# Reading an antibody interface on a Stappiaceae Tat pathway signal sequence domain protein

The surface this antibody covers is built mostly from β-strands and their neighboring loops. It offers a mixture of charged side chains, hydrophobic side chains and exposed backbone. It belongs to a Tat pathway signal sequence domain protein from Stappiaceae, and the sequence used here may be a single domain of that protein.

Target: MRFARHLGVASAAALTLTALLATPVKAAEPKGIGLELNKVATVNGGCLLTFVASNATGAALAAAGFEFVLFSKDGVVDRMTVFDFGALPEGKTVVRQFQIAGAPCEGFGSILVNGPSGCGAAAAAPLCSAPLTASSRTAVSFGR

Starting antibody Fv: VH: QITLKESGPTLVKPTQTLTLTCTVSGFPLGFYGIHWIRQPPGKALEWLGVIFALSLTAYNAAFMSRLTITKDNSKNQVVLTMNNMDPVDTATYYCAREENQFLALDYWGQGTLVTVSS VL: DIQMTQSPSSLSASVGDRVTITCKASQDIYYALAWYQQKPGKAPKLLIYDASKLHTGVPDRFSGSGYGTDFTFTISSLQPEDIATYFCQQQRGIRATFGQGTKLEIK

Predicted starting complex, target first:
Amino acid sequence: MRFARHLGVASAAALTLTALLATPVKAAEPKGIGLELNKVATVNGGCLLTFVASNATGAALAAAGFEFVLFSKDGVVDRMTVFDFGALPEGKTVVRQFQIAGAPCEGFGSILVNGPSGCGAAAAAPLCSAPLTASSRTAVSFGR
Amino acid sequence: QITLKESGPTLVKPTQTLTLTCTVSGFPLGFYGIHWIRQPPGKALEWLGVIFALSLTAYNAAFMSRLTITKDNSKNQVVLTMNNMDPVDTATYYCAREENQFLALDYWGQGTLVTVSS
Amino acid sequence: DIQMTQSPSSLSASVGDRVTITCKASQDIYYALAWYQQKPGKAPKLLIYDASKLHTGVPDRFSGSGYGTDFTFTISSLQPEDIATYFCQQQRGIRATFGQGTKLEIK
């Protein structure tokens, strides 16, 4: 036999959640060139490198070449070569890909960027004086 | 069109220094490695060394004590210097361009024969 | 240094024959191997890079294969213009090494 006597007592436990509105922190504007090793994939027996490149130098770059050093997993220099990123428009981010012959991606442990190539012409000055940053999203490290 | 051409003396006396110039056209030296290779008459190719885009060099260990490779990008020139020449150094000398991504020498000069004799 | 042992040092074959040349590296070079053709009095010419990839303009009767230490170069049907010396070359690392060459003659 039922006895339902529910008197609702409103518990006035007001949990005031003060939401701290965190203003988005603006990332510091890079003033130079950013290179990120975004992906590595073994393709046709070689290693396909995918880079994301950004240009915040204040000038369009018509031909951006960089000398890269590729190291084996044992830390020995495997090769030195220039990757030609081509045109890097001011304030833009672009994707560039390079096929490395001779070994699969498993043959490499790290990549170093030595610096820009073609520094001797006046038109190359923004490329050659700009700060350069290097980073990797992959198991292959990429630095300066 | 891509070209490489070796120039320099064709006769050198023992103990003298050999200087050879590779003049390139149709590509920027700042983007490619340049190799030097020699071939004694009727014999195998022998790698001497390389100069990379930013002027780092590597040499064959058998020659590194007397071999220097330099370049001037503004003149499109790569220079081989080999000290203390000997008759066994008689060979055709080649310069060649390394293709950036597949580790092969895709363009060669015609070569220059250097004879070392008293 | 990586040594390249090429064999045979010379061979004779008839037009239409299948010709095989081998190179062995003293240590693992993955695919870092090229093949060159050198005709008498001429500079070498690149035929194959990355062990198996034909350079632009090279006839498809030329082929290469291999990985690691053992590599093979094949002419599927020998032509009269294929008289030459053939060289393999490795460049694993920044130092190159050539095989001693194979002189190919037509019978």
């Amino acid at each position: 036999m039922r006895f339902a006597r529910h008197l609702g007592v409103a518990s006035a436990a007001a949990l005031t959640l003060t939401a701290l509105l965190a203003t988005p922190v603006k990332a510091a504007e890079p003033k130079g060139i950013g290179l990120e090793l975004n992906k590595v994939a073994t393709v046709n027996g070689g290693c396909l490198l995918t880079f994301v490149a950004s240009n915040a130098t204040g000038a369009a770059l018509a031909a951006a070449g960089f000398e890269f050093v590729l190291f084996s997993k044992d830390g020995v220099v495997d090769r030195m070569t220039v990757f030609d990123f081509g045109a890097l428009p001011e304030g833009k981010t672009v994707v560039r890909q390079f096929q490395i012959a001779g070994a699969p991606c498993e043959g490499f442990g790290s990549i170093l960027v030595n610096g820009p190539s073609g520094c001797g012409a006046a038109a190359a000055a923004p490329l050659c004086s700009a700060p350069l940053t290097a980073s990797s999203r992959t198991a292959v490290s990429f630095g300066r | 069109q891509i070209t490489l051409k070796e120039s320099g003396p064709t006769l050198v006396k023992p103990t003298q220094t050999l200087t050879l110039t590779c003049t390139v056209s149709g590509f920027p030296l700042g983007f490619y490695g340049i190799h030097w290779i020699r071939q004694p008459p009727g014999k195998a190719l022998e790698w001497l060394g390389v100069i990379f885009a930013l002027s780092l060099t590597a040499y064959n260990a058998a020659f590194m004590s007397r071999l220097t490779i330099t370049k001037d990008n503004s003149k499109n020139q790569v220079v081989l210097t080999m000290n203390n020449m000997d008759p066994v150094d008689t060979a055709t000398y080649y310069c060649a361009r390394e293709e950036n991504q597949f580790l092969a020498l895709d363009y060669w000069g015609q070569g220059t024969l250097v004879t070392v004799s008293s | 240094d990586i040594q390249m042992t090429q064999s045979p040092s010379s061979l004779s074959a008839s037009v239409g024959d299948r010709v095989t040349i081998t190179c062995k590296a003293s240590q693992d070079i993955y695919y870092a191997l090229a093949w060159y053709q050198q005709k008498p009095g001429k500079a070498p010419k690149l035929l194959i890079y990355d062990a198996s990839k034909l350079h632009t303009g090279v006839p498809d009767r030329f082929s290469g294969s291999g990985y690691g230490t053992d590599f093979t170069f094949t002419i599927s049907s020998l032509q009269p213009e294929d008289i030459a010396t053939y060289f393999c070359q490795q460049q694993r690392g920044i130092r190159a090494t050539f095989g001693q060459g194979t002189k190919l003659e037509i019978k």

Every structure and every verdict on binding below is a computed prediction, with no measurement behind it. Antibody residues are marked VH or VL, and residues with no chain label belong to the target. Numbering runs sequentially along each chain and follows no antibody scheme.

In the starting model, the VH loops lie across the strands bearing Glu67, Met80 and Val82, while the VL loops reach Asp78, Arg79 and the loop from Ala101 to Pro104. Each mutant is built on the current lead, meaning the best design so far, and is compared with it.

## VH Phe52→Met

VH Phe52, in CDR-H2, rests against the target's Met80. Replacing it with methionine is predicted to be strongly unfavorable for binding.

The mutant cannot be placed reliably on the target, so there are no new contacts to read. Methionine is hydrophobic but flexible, which suggests that the flat, rigid ring supplies something that greasiness alone does not.

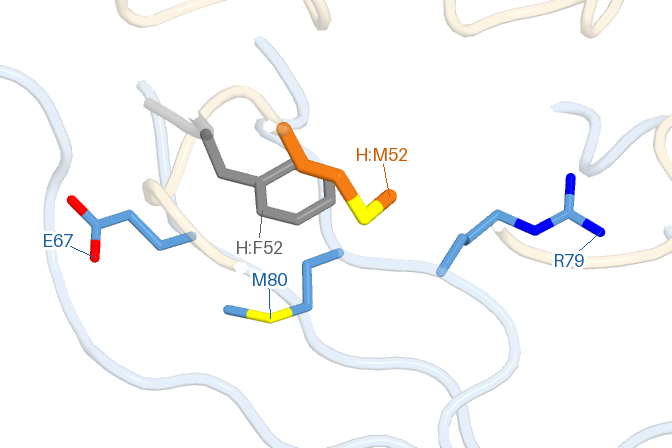
VH Phe52→Met is shown with target Glu67, Arg79 and Met80, with the old side chain in gray, the new one in orange and target residues in blue. These views use one predicted model apiece and draw its polar contacts as dashes; only those that persist from model to model count as bonds in the text.

## VL Asp50→Gln

VL Asp50, in CDR-L2, lies against Ala101 and hydrogen-bonds to the backbone of Gly102. With the longer, uncharged glutamine, predicted affinity holds roughly steady, and the lead is unchanged.

Glutamine only grazes Ala101 and gives up the hydrogen bond, while VL Tyr31 gains one to the Gly102 backbone. VH Leu103 trades its contact with Arg79 for one with Ala101, and VH Asn100 loses its bond to the Val82 backbone. The gains and losses plausibly cancel.

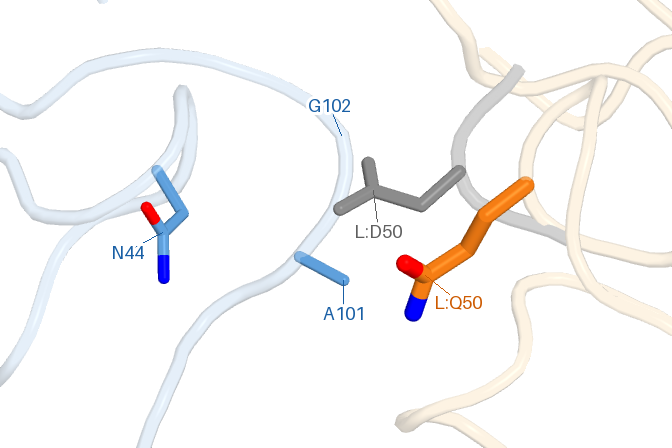
VL Asp50→Gln is shown beside target Asn44, Ala101 and Gly102.

## VH Phe52→Arg

Here the ring that meets Met80 gives way to a long, positively charged side chain. Given this change, the mutant is expected to fall far short of the current lead in binding the target.

No trustworthy bound arrangement emerges. Arginine has a flat tip, but its charge and flexibility probably make it a poor substitute for a nonpolar ring beside methionine.

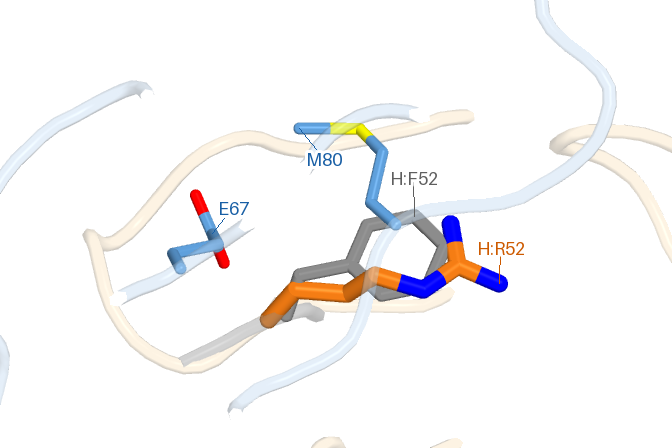
VH Phe52→Arg is shown with target Glu67 and Met80.

## VH Ala53→Asn

VH Ala53, in CDR-H2, hydrogen-bonds to Glu67 through its backbone. Asparagine here is computed to be highly unfavorable for binding.

The modelled complex is too uncertain to show why. Asparagine could make the same backbone bond in principle, so one reasonable inference is that a larger side chain keeps the loop from seating properly.

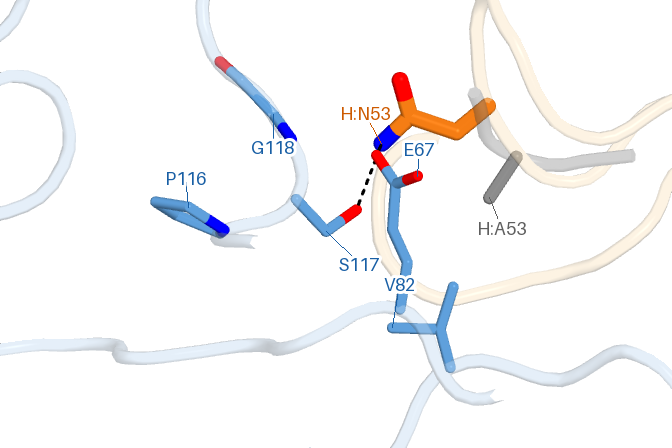
VH Ala53→Asn is shown among target Glu67, Val82 and Pro116 to Gly118.

## VL Tyr31→Arg

VL Tyr31, in CDR-L1, touches Gly45 and Gly102, and its backbone hydrogen-bonds with that of Gly102. With arginine in its place, predicted affinity goes up, and this mutant becomes the current lead.

Arginine keeps the same contacts, so they do not explain the gain. A bond between backbones can survive a considerable change of side chain, as it does here.

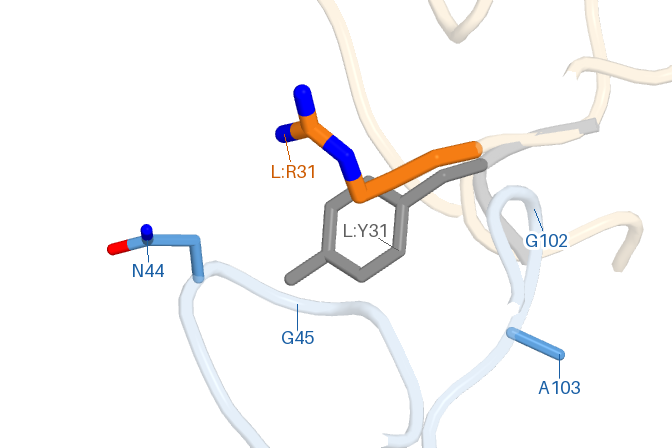
VL Tyr31→Arg is shown with target Asn44, Gly45, Gly102 and Ala103.

## VH Leu54→Phe

VH Leu54, in CDR-H2, bonds to Glu67 through its backbone and nestles against Glu67, Asn114, Gly115 and Ser117. With phenylalanine, the mutant is expected to bind far more weakly than the current lead.

The ring still touches Glu67, but its other partners are now Met80 and Thr81. The backbone bonds from VH positions 53 and 54 to Glu67 disappear, as does a bond from VH Gln101 to the Gln99 backbone. The ring seems not to fit where leucine sits, and accommodating it probably unseats the loop.

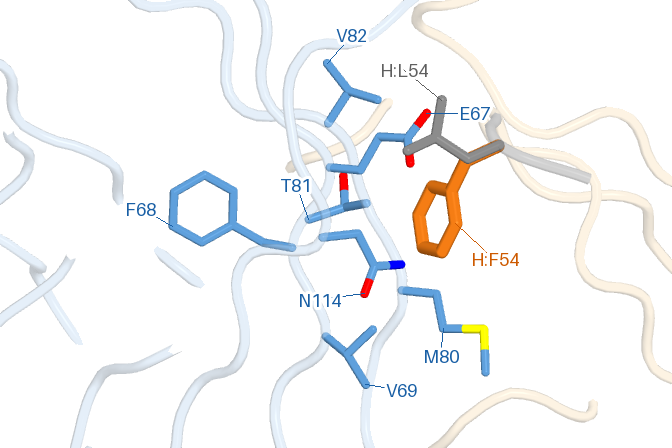
VH Leu54→Phe is shown with target residues including Glu67, Met80, Thr81 and Asn114.

## VH Gly33→Asn

VH Gly33, in CDR-H1, has no side chain and makes no consistent contact with the target. Introducing asparagine is predicted to be strongly favorable for binding, and the change joins VL Arg31 in the current lead.

The new amide hydrogen-bonds to the backbone of Met80. Asparagine appears to have just the reach needed to engage this strand, adding a bond without sacrificing an existing contact.

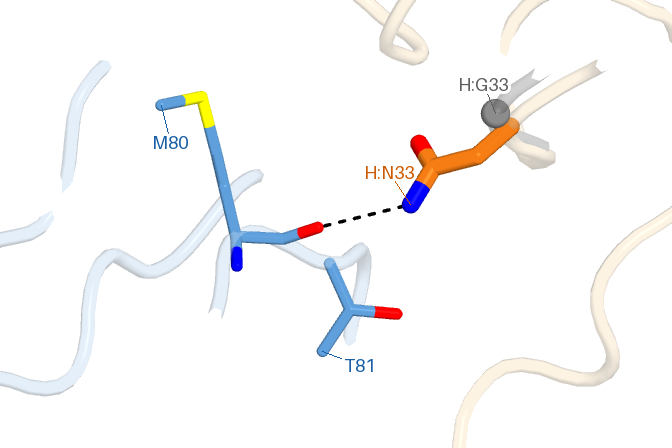
VH Gly33→Asn is shown next to target Met80 and Thr81.

## VH Asn100→Asp

In the current lead, VH Asn100 of CDR-H3 bonds through its backbone to Thr81 and through its side chain to the backbone of Val82. Under the change to aspartate, modelled affinity goes down.

Aspartate touches Thr81 but makes neither bond. VH Phe31 also loses touch with Ser117, and VH Gln101 loses its backbone pairing with Ala101. Although similar in shape to asparagine, charged aspartate has no side-chain hydrogen-bond donor, a likely handicap near backbone carbonyls.

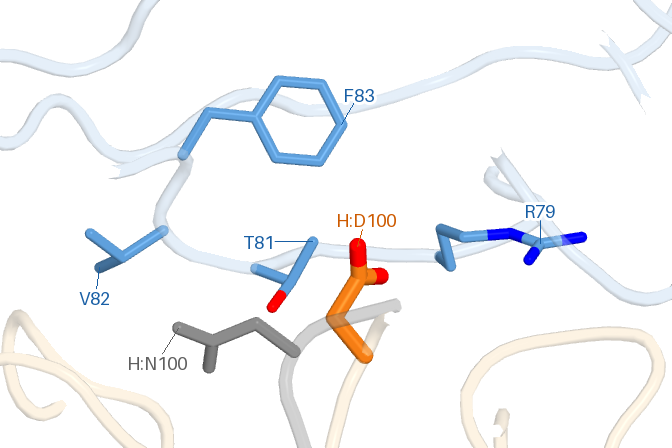
VH Asn100→Asp is shown with target Arg79, Thr81, Val82 and Phe83.

## VH Leu103→Asp

VH Leu103, in CDR-H3, leans on Arg79, and aspartate would put a negative charge near that positive residue. This mutant is expected to trail the current lead in binding by a wide margin.

It settles into no dependable position, so there is no evidence of a salt bridge. Arginine has a hydrocarbon stem as well as a charged tip, and leucine may provide nonpolar packing that a short, strongly hydrated carboxylate cannot.

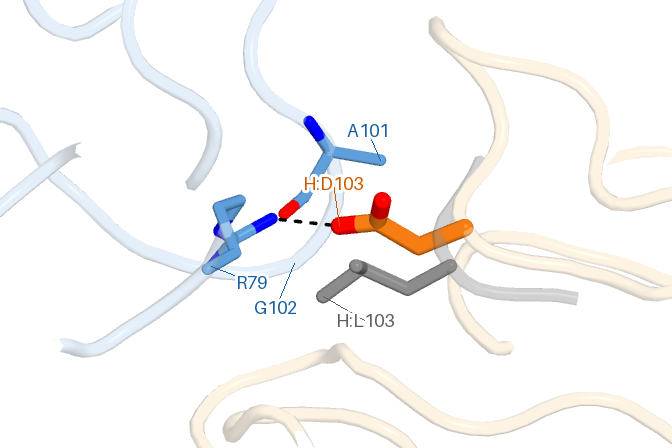
VH Leu103→Asp is shown with target Arg79, Ala101 and Gly102.

## VH Phe31→His

VH Phe31, in CDR-H1, spreads over Gly65, Val82, Asp84 and Ser117. Histidine is predicted to be about neutral for binding, and the lead keeps phenylalanine.

The smaller, polar ring retains only Ser117 as a partner but now hydrogen-bonds to it. That bond may offset the lost packing.

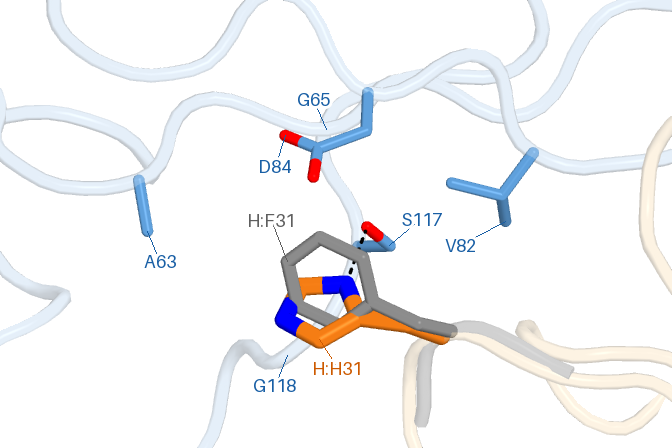
VH Phe31→His is shown with target residues including Gly65, Val82, Asp84 and Ser117.

## VH Phe52→Glu

This change replaces the ring lying on Met80 with a negatively charged side chain. Predicted affinity drops steeply.

Glutamate finds no lasting partner, and the antibody shifts on the target. VH Asn33 loses its bond to Met80, and CDR-H2 loses its backbone bonds to Glu67. New contacts, from VH Tyr32 to Asp84, VH Ala53 to Val82 and VH Leu54 to Met80, evidently fail to compensate. The ring may therefore help hold its neighbors in register.

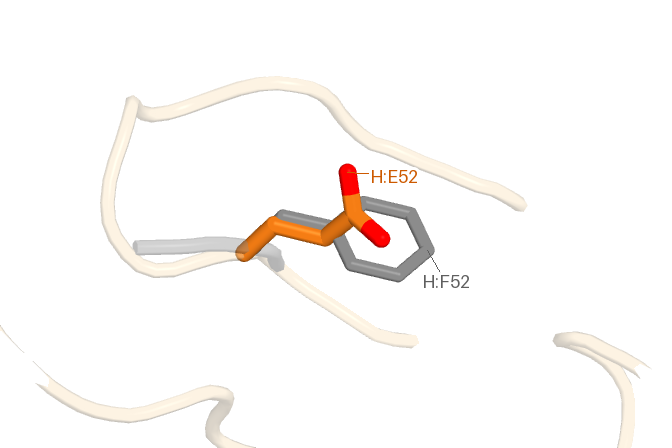
VH Phe52→Glu is shown with the old binder laid onto the new pose and no target residue close enough to draw.

## VH Ala53→Val

Valine adds branched, nonpolar bulk to the residue whose backbone bonds to Glu67. Given this change, the mutant is expected to fall short of the current lead in binding.

The bond survives, and valine gains contacts with Val82 and Ser117. However, VH Phe31 loses Ser117, and the backbone bonds from VH Asn100 to Thr81 and from VH Gln101 to Ala101 break. As with asparagine at this position, the likely trouble is size: a residue can gain contacts of its own while displacing more useful ones.

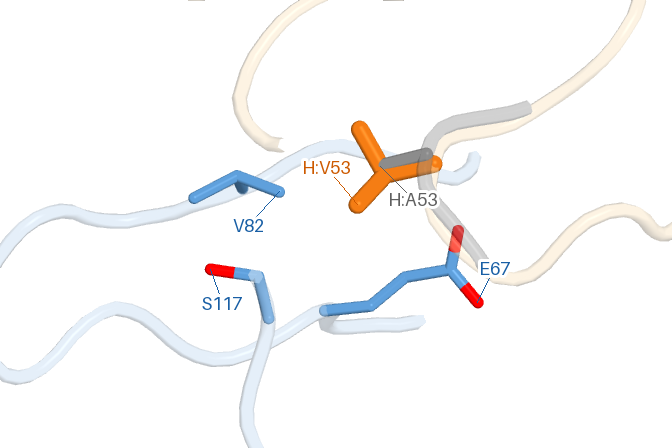
VH Ala53→Val is shown with target Glu67, Val82 and Ser117.

## VH Phe102→Arg

VH Phe102, in CDR-H3, only brushes Ala101. Arginine is predicted to be favorable for binding and is carried into the current lead.

Arginine makes equally little contact, but its neighbors rearrange. VH Gln101 now bonds to the Val82 backbone and lies against Phe83 and Ile100, giving up its bond to Gln99. VH Asn100 loses its backbone bond to Thr81 and its bond to the Val82 backbone. The benefit is probably indirect, arising from how the loop sits.

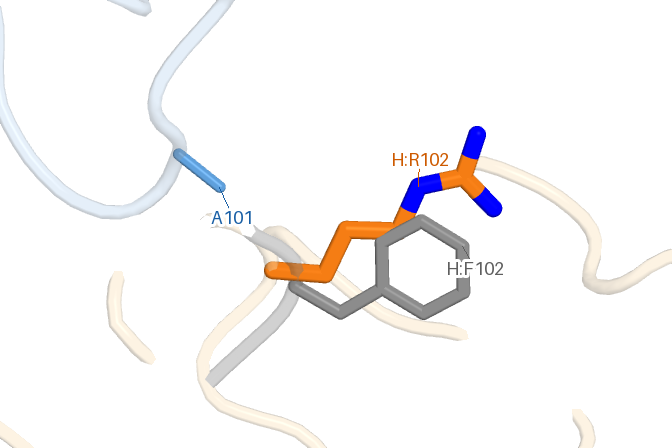
VH Phe102→Arg is shown beside target Ala101.

## VH Phe52→Ile

Isoleucine offers Met80 a branched hydrophobic partner in place of the ring. Under this change, computed affinity goes down sharply.

Isoleucine does reach Met80 and Thr81, and VL Ile94 picks up Val77 and Met80. Yet VH Ala53 and VH Leu54 both lose their hold on Glu67. Together with the methionine, arginine and glutamate mutants, this suggests that the shape of phenylalanine matters for positioning CDR-H2.

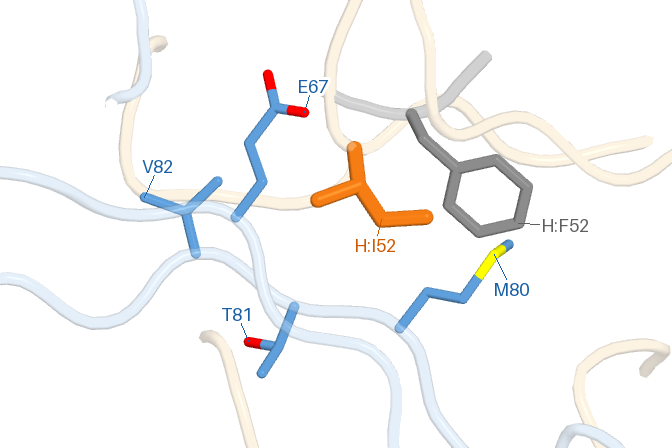
VH Phe52→Ile is shown with target Glu67, Met80, Thr81 and Val82.

## The resulting design and its interface

The best design overall carries VH Gly33→Asn / VH Phe102→Arg / VL Tyr31→Arg and is predicted to bind far better than the starting antibody.

Final Fv: VH: QITLKESGPTLVKPTQTLTLTCTVSGFPLGFYNIHWIRQPPGKALEWLGVIFALSLTAYNAAFMSRLTITKDNSKNQVVLTMNNMDPVDTATYYCAREENQRLALDYWGQGTLVTVSS VL: DIQMTQSPSSLSASVGDRVTITCKASQDIYRALAWYQQKPGKAPKLLIYDASKLHTGVPDRFSGSGYGTDFTFTISSLQPEDIATYFCQQQRGIRATFGQGTKLEIK

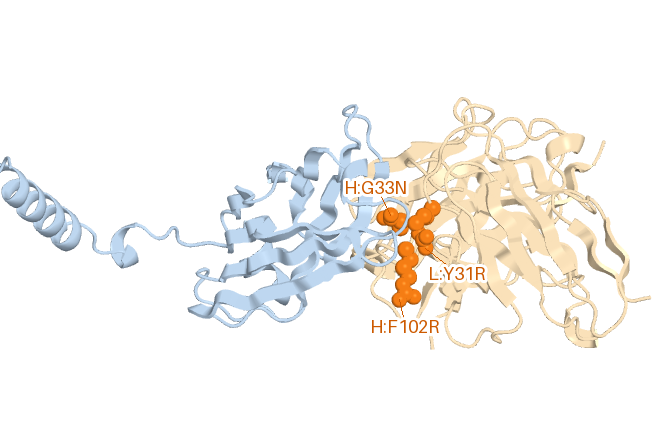
The whole final complex is shown with the target in pale blue, the binder in pale orange and the side chains that differ from the start as orange spheres.

The predictions favor a binder that hydrogen-bonds to this target's exposed backbone. Along the strand from Met80 to Val82, that calls for neutral amides: VH Asn33 bonds to the Met80 backbone and VH Gln101 to the Val82 backbone, while VH Asn100 now bonds to Thr81 through its side chain. On the nearby loop, VH Gln101 pairs with the Ala101 backbone, and VL Arg31, VL Ala32 and VL Asp50 engage Gly102.

Around Glu67 and Met80, the models favor a precise fit, with an aromatic ring at VH 52, a small side chain at VH 53 and leucine at VH 54. Arg79 is met by nonpolar VH Leu103 and VL Ile94. Asp78 forms a salt bridge with VL Arg92 and a backbone bond with VL Gly93, though no mutant tests these CDR-L3 contacts. Arginine is preferred to the original aromatics at VL 31 and VH 102, while VH 31 tolerates histidine and VL 50 tolerates glutamine.

The predictions argue against removing the ring at VH 52, adding bulk at VH 53 or 54, and placing aspartate at VH 100 or 103. They especially disfavor new packing that comes at the cost of the backbone bonds from CDR-H2 to Glu67.